Reading a nanobody interface one mutation at a time

An arginine on a helix of our target meets side chains from two binding loops and the framework of a nanobody, so keep it in view as we go. The target is a DUF2218 domain-containing protein from Alphaproteobacteria, possibly just one domain of it. Every structure and every change in binding here comes from computer prediction, with nothing measured at the bench.

Here is the target: MTKTIATVPTEHGWKYVQQLCKHWSHKLEVDLGDQKGTVKFDNAIAVMTCDEAGLTVTIEAESEDLLERFKGVVSSHLDRFAFREAPLPFDWKPA

And here is the starting nanobody: QVQLVESGGGLVQPGGRLRLSCAASGFTFSIFLMQWYRQSPGTERELVAAISADGGDTDYGDSVKGRFTISRDNAKTTVYLEMNSLKPEDTATYYCSALGVLDDYWGRGTQVTVSS

This is the structural model for those sequences.
């Protein structure tokens, strides 16, 4: 398993997380808590949390190739909901 | 085979009205987020409107809010854009898009021209 993390400074992160989690819950296992959404893909897990720093996304995947793929999937979907401020400045770092 | 086919574009005078349709096939329409984008030559594509899979949540670009209305009919697998009070700056190619879990589908677009 490999991991990455990015924090996006946004005042609207919780709105985006709720929208994306609702959208993905049609086919994926999603857990939506207080300021936190967890999404399970077949080969990866995305955790999205919101606090004073903004929206933090952590992705854990079975391989580096999958990690790169899911960085793209998560960021592109968040950008679709965050269209007023997209592209969101994801600065992915190893975790 | 996935298809998104836009229609309803055309030439209209400022202050006019148009209704765009996007007929979808080849995927489970009812679980997809549907959006309208537009693009003028020399510019980047911009979001016009979005509607959730169940139709309960809508959102709009600031320049069209209050003038445009997105809706969907899941039984007909069609998304609509009602365009009122059209302005010359609304002139663009309008694209329908469908976002699933991992899928991102796009139509070929329909031209809207607002000119006197």
């Amino acid at each position: 398993m490999t991991k990455t993390i990015a924090t996006v400074p946004t005042e609207h992160g919780w709105k985006y997380v709720q929208q994306l989690c609702k959208h993905w819950s049609h086919k994926l296992e999603v857990d939506l808590g207080d300021q936190k959404g967890t999404v399970k893909f077949d080969n990866a897990i995305a955790v999205m949390t919101c606090d004073e720093a903004g929206l933090t996304v952590t992705i854990e995947a079975e391989s580096e190739d999958l990690l790169e793929r899911f960085k793209g999937v998560v960021s592109s979907h968040l950008d679709r909901f965050a269209f007023r401020e997209a592209p969101l400045p994801f600065d992915w770092k190893p975790a | 085979q996935v298809q998104l086919v836009e229609s309803g574009g055309g030439l209209v005078q400022p202050g006019g009205r148009l209704r765009l349709s996007c007929a979808a096939s080849g995927f489970t329409f009812s679980i997809f987020l549907m959006q309208w984008y537009r693009q003028s030559p020399g510019t980047e594509r911009e979001l016009v409107a979005a509607i959730s899979a169940d139709g309960g949540d809508t959102d709009y670009g600031d320049s069209v809010k209050g003038r445009f209305t997105i809706s969907r009919d899941n039984a007909k697998t069609t998304v609509y854009l009602e365009m009122n009070s059209l302005k010359p700056e609304d002139t663009a190619t309008y694209y329908c898009s469908a976002l699933g879990v991992l899928d991102d589908y796009w139509g070929r677009g329909t031209q809207v021209t607002v000119s006197s």

We number each chain sequentially, without an antibody numbering scheme. That arginine is the target's Arg80, and it touches the binder's Gln35, Tyr37, Ser97, Leu99 and Asp104. The binder's CDR3 also lies against the target's His23, Trp24 and His77, while acidic residues in and around CDR2 face the target's Lys15, Lys22 and Arg84. Each variant is made from the best design so far, which we call the parent.

We begin with valine in place of Leu99, in the binder's CDR3. The leucine packs against the target's His77 and Arg80, and its backbone hydrogen-bonds to His23. The mutation is classed as affinity-reducing in the prediction. Valine keeps all those contacts, though the binder's Asp54 loses a salt bridge to the target's Lys22. The shorter side chain may shift how the nanobody sits, but the local contacts offer no clear explanation. We keep the parent.

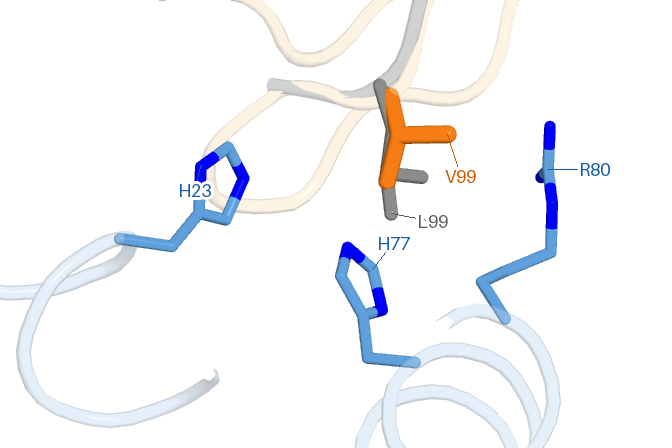
Valine in place of binder Leu99 near target His23, His77 and Arg80, with the old side chain gray, the new one orange and target residues blue. Only one of the repeated predictions is pictured each time, with dashes for its possible hydrogen bonds; the description keeps to bonds found in a majority of the models.

Next door, we put leucine in place of Gly100, whose backbone hydrogen-bonds to the target's His23 and His77. The computed verdict is roughly neutral for binding. Both bonds survive. The binder's Leu99 trades its hydrogen bond to His23 for packing, and its Val101 loses touch with the target's Trp24. The loop seems to accommodate a side chain here without profiting from it, so glycine stays.

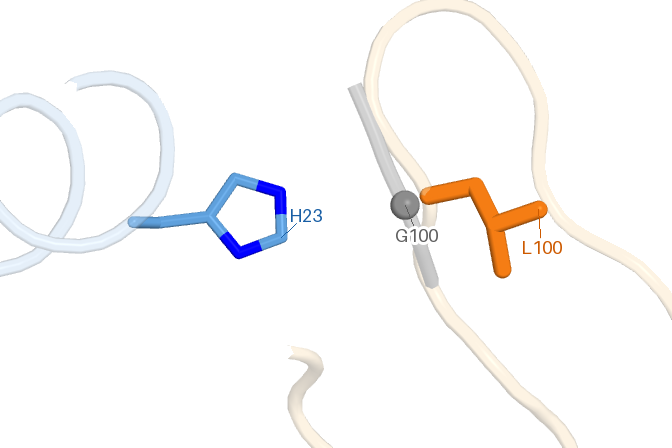
Leucine in place of binder Gly100, beside target His23.

Now take two CDR3 mutations together: tyrosine in place of Leu99 and threonine in place of Asp104. The leucine rests on the target's His77 and Arg80, and the aspartate forms a salt bridge with Arg80. There is reason to expect that this pair makes binding much weaker. No reliable bound arrangement emerges, so we have no new contacts to read. A large ring might crowd position 99, but we cannot separate that from the change at 104. The parent stands.

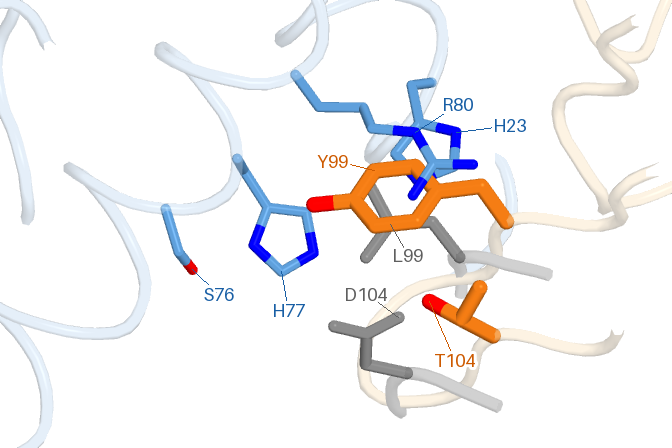
Tyrosine in place of binder Leu99 and threonine in place of Asp104, with target His23, Ser76, His77 and Arg80.

Consider arginine in place of Gln35, which sits by CDR1. The glutamine packs on the target's Arg80 and hydrogen-bonds to both its side chain and its backbone. Predicted affinity is far lower than the parent's. Again the complex cannot be modelled with confidence. Plausibly, exchanging a neutral hydrogen-bonding partner for a longer, positive one both crowds and repels Arg80. We keep glutamine.

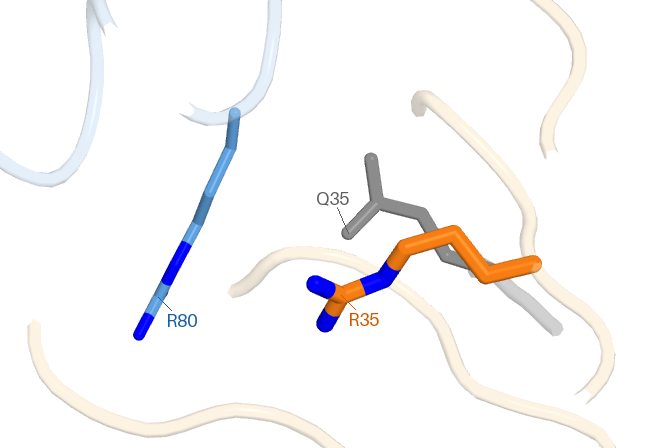
Arginine in place of binder Gln35, next to target Arg80.

This variant has tyrosine in place of Gln35 and glutamate in place of Leu99. Both original residues touch the target's Arg80, and the leucine also contacts His23 and His77. The prediction classes the pair as strongly affinity-reducing. It yields no trustworthy placement of the binder. Tyrosine may be unable to reproduce the glutamine's hydrogen bonds, and glutamate puts a charge where a hydrophobic group was packed. Either could be responsible, and neither is carried forward.

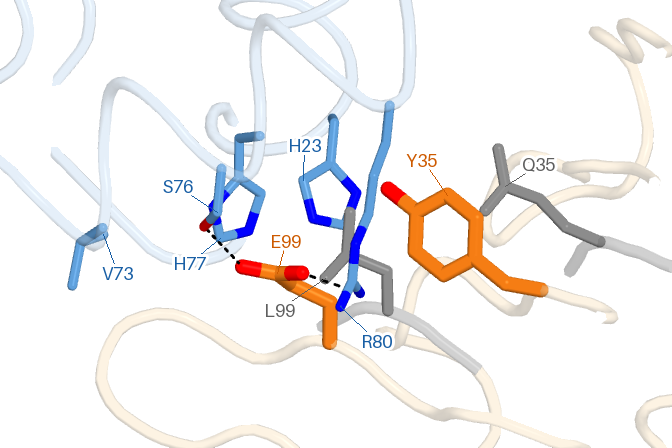
Tyrosine in place of binder Gln35 and glutamate in place of Leu99, with target His23, Val73, Ser76, His77 and Arg80.

Now we combine valine in place of Leu99 with isoleucine in place of Asp104. Recall that the leucine packs on the target's His77 and Arg80, while the aspartate pairs with the charge of Arg80. The modelled verdict is stabilizing for binding. Ile104 packs on the target's Ser76 and Arg80, and the binder's framework Trp106 now reaches Arg80 too. Val99 keeps its packing but lacks the bond to His23, and the binder's Asp54 and Val101 lose their contacts with the target's Lys22 and Trp24, respectively.

Because valine alone was a setback, the gain points to isoleucine, at least alongside Val99. Arginine has a hydrocarbon stem and a flat face, and covering these may be worth more than an exposed salt bridge that competes with water. This double variant becomes the parent.

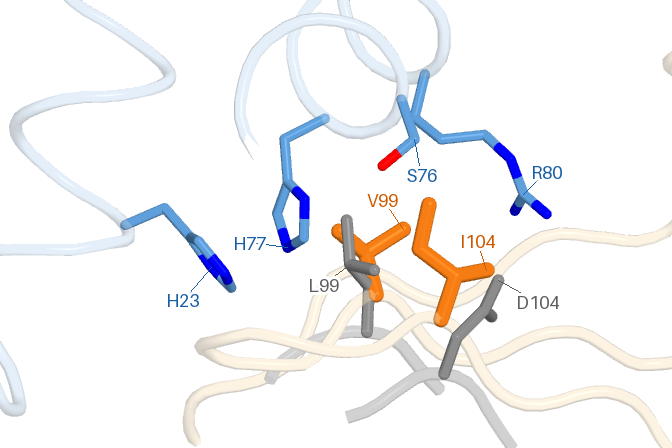
Valine in place of binder Leu99 and isoleucine in place of Asp104, with target His23, Ser76, His77 and Arg80.

At the same spot, we put histidine in place of Ile104, which lies against the target's Ser76 and Arg80. We can expect this to make binding much weaker. Histidine packs on Arg80 and even hydrogen-bonds to it, but the Ser76 contact goes, as does the packing of the binder's Trp106. As with aspartate, a polar link appears to be worth less here than a nonpolar fit. Isoleucine stays.

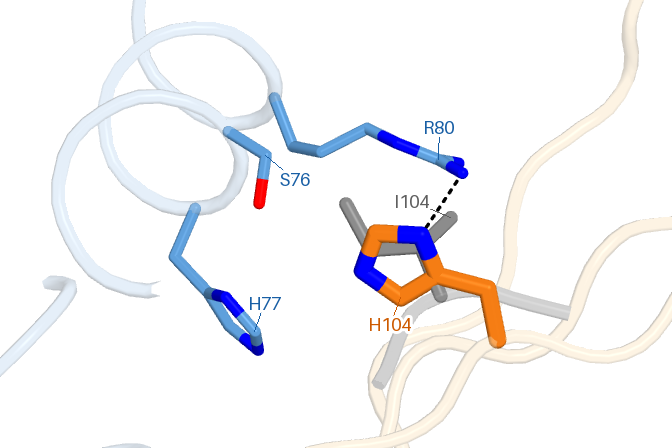
Histidine in place of binder Ile104, near target Ser76, His77 and Arg80.

Next is phenylalanine in place of Leu102, a CDR3 residue that in this parent packs on the target's Phe41. Against the parent, computed affinity is lower. Yet the ring keeps Phe41 and adds the target's Val73, while the binder's Val99 and Val101 regain His23 and Trp24. The contacts do not explain the result, and they remind us that touching more need not mean fitting better. We retain leucine.

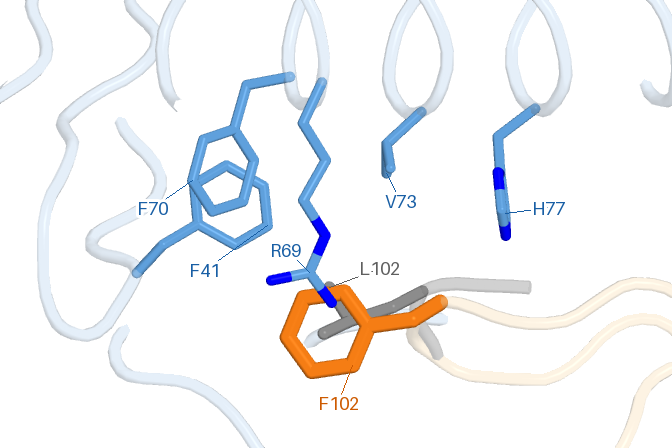
Phenylalanine in place of binder Leu102, with target Phe41, Arg69, Phe70, Val73 and His77.

One step back along CDR3, we put arginine in place of Val101. The valine packs on the target's Lys27 and Leu28, and its backbone hydrogen-bonds to Trp24 and His77. This mutation is predicted to be strongly affinity-reducing. The backbone bonds and the Lys27 contact persist, but packing on Leu28 is lost. A long, positive side chain probably suits neither that hydrophobic neighbor nor the nearby lysine. The parent is unchanged.

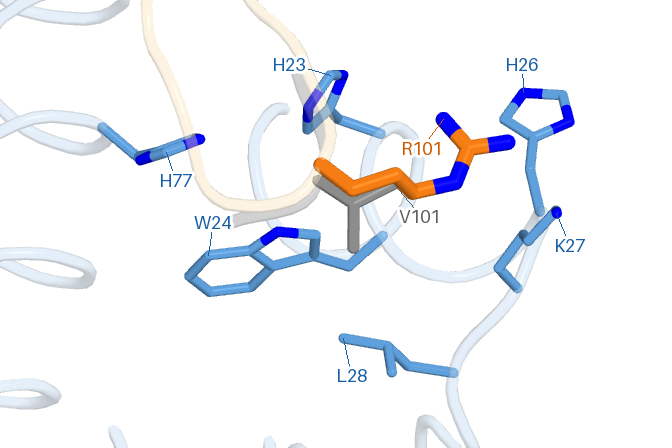
Arginine in place of binder Val101, with target His23, Trp24, His26, Lys27, Leu28 and His77.

Now put glycine in place of Val101, removing the side chain that meets the target's Lys27 and Leu28. The computed verdict is heavily destabilizing for binding. Both backbone bonds remain, and the binder's Val99 recovers its bond to the target's His23, but position 101 no longer packs on anything. Backbone bonds apparently cannot substitute for that nonpolar contact, and glycine may also loosen the loop. Valine stays.

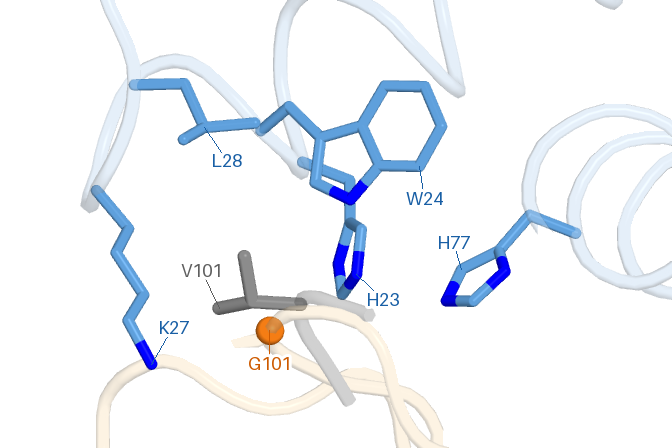
Glycine in place of binder Val101, with target His23, Trp24, Lys27, Leu28 and His77.

In CDR1, we put tyrosine in place of Phe32, which makes no consistent contact with the target. There are grounds to expect stronger binding. The tyrosine only grazes the target's His23, but three CDR3 contacts return: binder Val99 bonds to His23, Val101 packs on Trp24, and Leu102 packs on Val73. The added hydroxyl may act indirectly, helping CDR3 settle against the target. We take this variant as the parent.

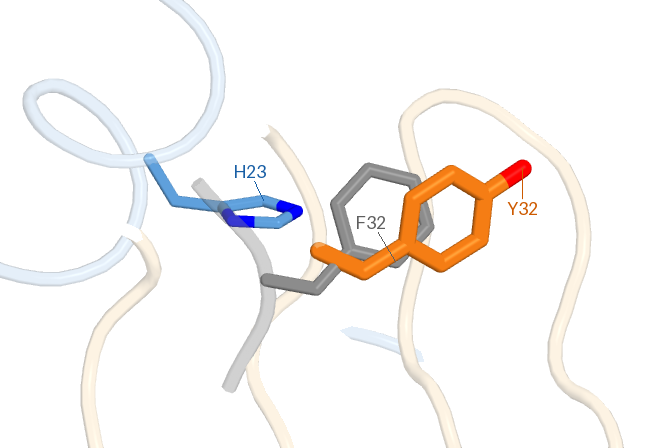
Tyrosine in place of binder Phe32, beside target His23.

Staying in CDR1, we pair serine in place of Ile31 with phenylalanine in place of Tyr32. The isoleucine packs on the target's His26 and Lys27, and the tyrosine brushes His23. Predicted affinity comes out lower than the parent's. Serine gives up that packing for a faint contact with His23, and phenylalanine has no steady partner, although the binder's Tyr37 gains a hydrogen bond to the target's Arg80. The lost packing may matter, but undoing the helpful tyrosine could suffice by itself. We adopt neither mutation.

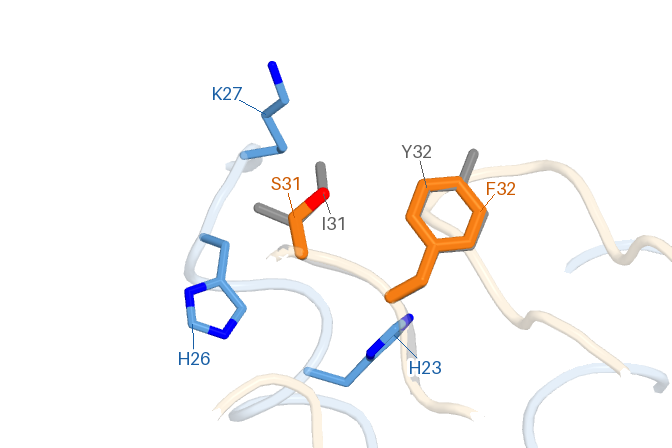
Serine in place of binder Ile31 and phenylalanine in place of Tyr32, with target His23, His26 and Lys27.

We return to CDR3 with leucine in place of Val101, which now packs on the target's Trp24, Lys27 and Leu28. The modelling classes this as affinity-reducing. Leucine keeps the same partners and backbone bonds, but the surroundings shift. The binder's Asp57 loses its salt bridge to the target's Lys22, Val99 its bond to His23, and Ile104 its packing on Ser76, while Tyr32 and Tyr37 gain contacts with His23 and Arg80. Taken with arginine and glycine, this suggests a hydrophobic space sized for valine, which we keep.

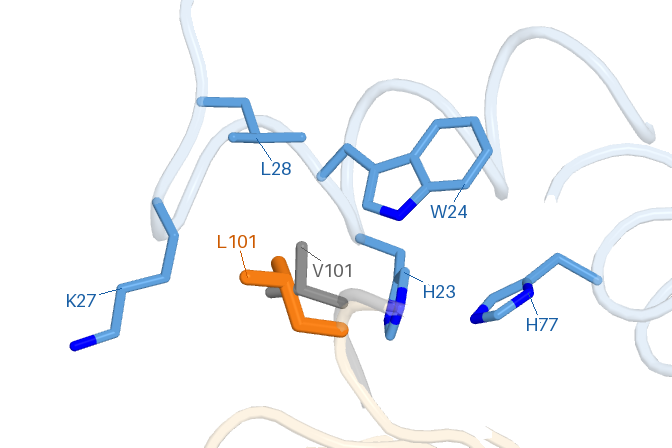
Leucine in place of binder Val101, with target His23, Trp24, Lys27, Leu28 and His77.

Over in CDR2, we combine proline in place of Asp54 with valine in place of Asp59. Asp54 only just reaches the target's Lys22, whereas Asp59 packs on Phe83 and forms a salt bridge with Arg84. The predicted verdict is severely destabilizing for binding. Proline makes no lasting contact, and valine keeps Phe83 but cannot pair with Arg84. Losing that salt bridge is a plausible cause, though proline could also distort the loop. The parent stands.

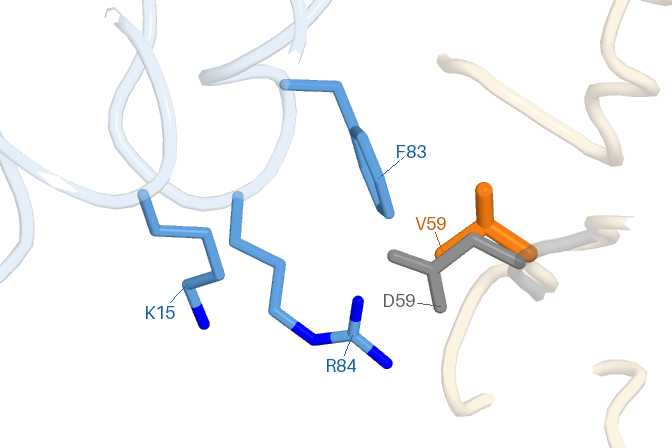
Valine in place of binder Asp59, with target Lys15, Phe83 and Arg84.

Now take tyrosine in place of Asp54, the CDR2 residue with that marginal contact to the target's Lys22. There is reason to expect that this makes binding stronger. The tyrosine packs on the target's His26. An aromatic ring against histidine probably offers more than a carboxylate that was scarcely engaged. This variant becomes the parent.

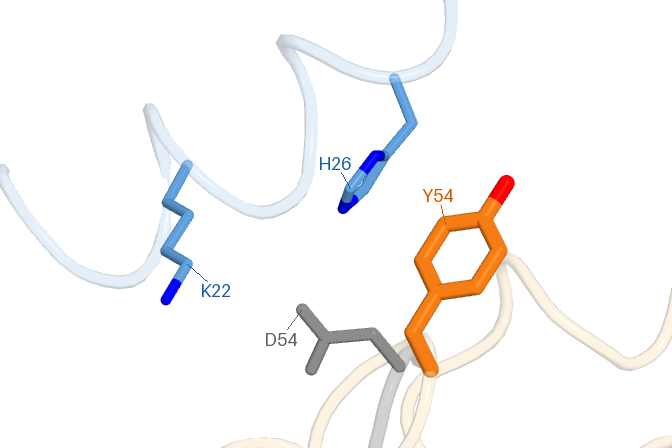
Tyrosine in place of binder Asp54, near target Lys22 and His26.

Back in CDR1, we put histidine in place of Tyr32, which lightly touches the target's His23. Computed affinity is far lower than the parent's. Histidine makes the same slight contact, but the binder's Ile31 loses the target's Lys27, Val99 loses its bond to His23, and Val101 loses Trp24. Since phenylalanine also falls short, the neighboring contacts may depend on tyrosine's full length, ring and hydroxyl together. Tyrosine stays.

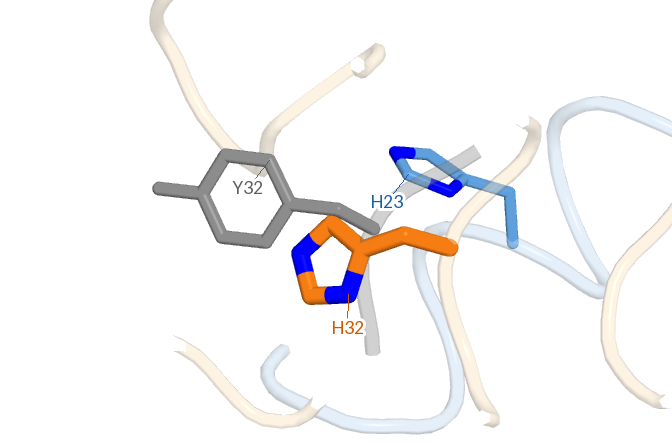
Histidine in place of binder Tyr32, beside target His23.

The best design overall therefore carries Tyr32, Tyr54, Val99 and Ile104. It is predicted to bind far better than the starting nanobody, and its interface is modelled with confidence.

Here is its sequence: QVQLVESGGGLVQPGGRLRLSCAASGFTFSIYLMQWYRQSPGTERELVAAISAYGGDTDYGDSVKGRFTISRDNAKTTVYLEMNSLKPEDTATYYCSAVGVLDIYWGRGTQVTVSS

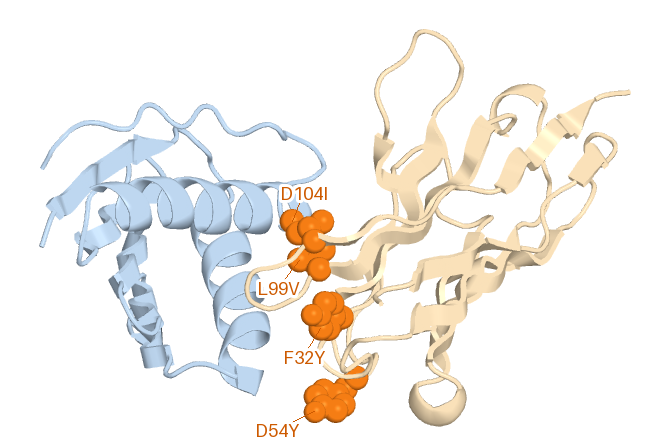
The whole final complex, with the target pale blue, the binder pale orange and the side chains that differ from the start as orange spheres.

So what does this target want? The predictions favor surrounding its Arg80 with neutral hydrogen-bonding partners, the binder's Gln35 and Ser97, and with packing from Tyr37, Val99, Ile104 and Trp106. Valine at 99 is supported only in company with isoleucine at 104. They favor a CDR3 whose backbone bonds to the target's His23, Trp24 and His77, with a compact valine at 101 and leucine at 102. They also favor tyrosine at binder position 32, apparently as support for nearby contacts, and at 54, against the target's His26. The binder's Ile31 and Asp59 look worth keeping, although neither was changed alone.

The predictions argue against arginine at binder positions 35 and 101, an emptied or enlarged side chain at 101, phenylalanine at 102, and histidine at 32 or 104. Tyrosine or glutamate at 99, tyrosine at 35 and proline at 54 deserve caution, though each fared badly only as part of a pair. Above all, the predictions favor a close fit around the target's arginine over simply answering its charge.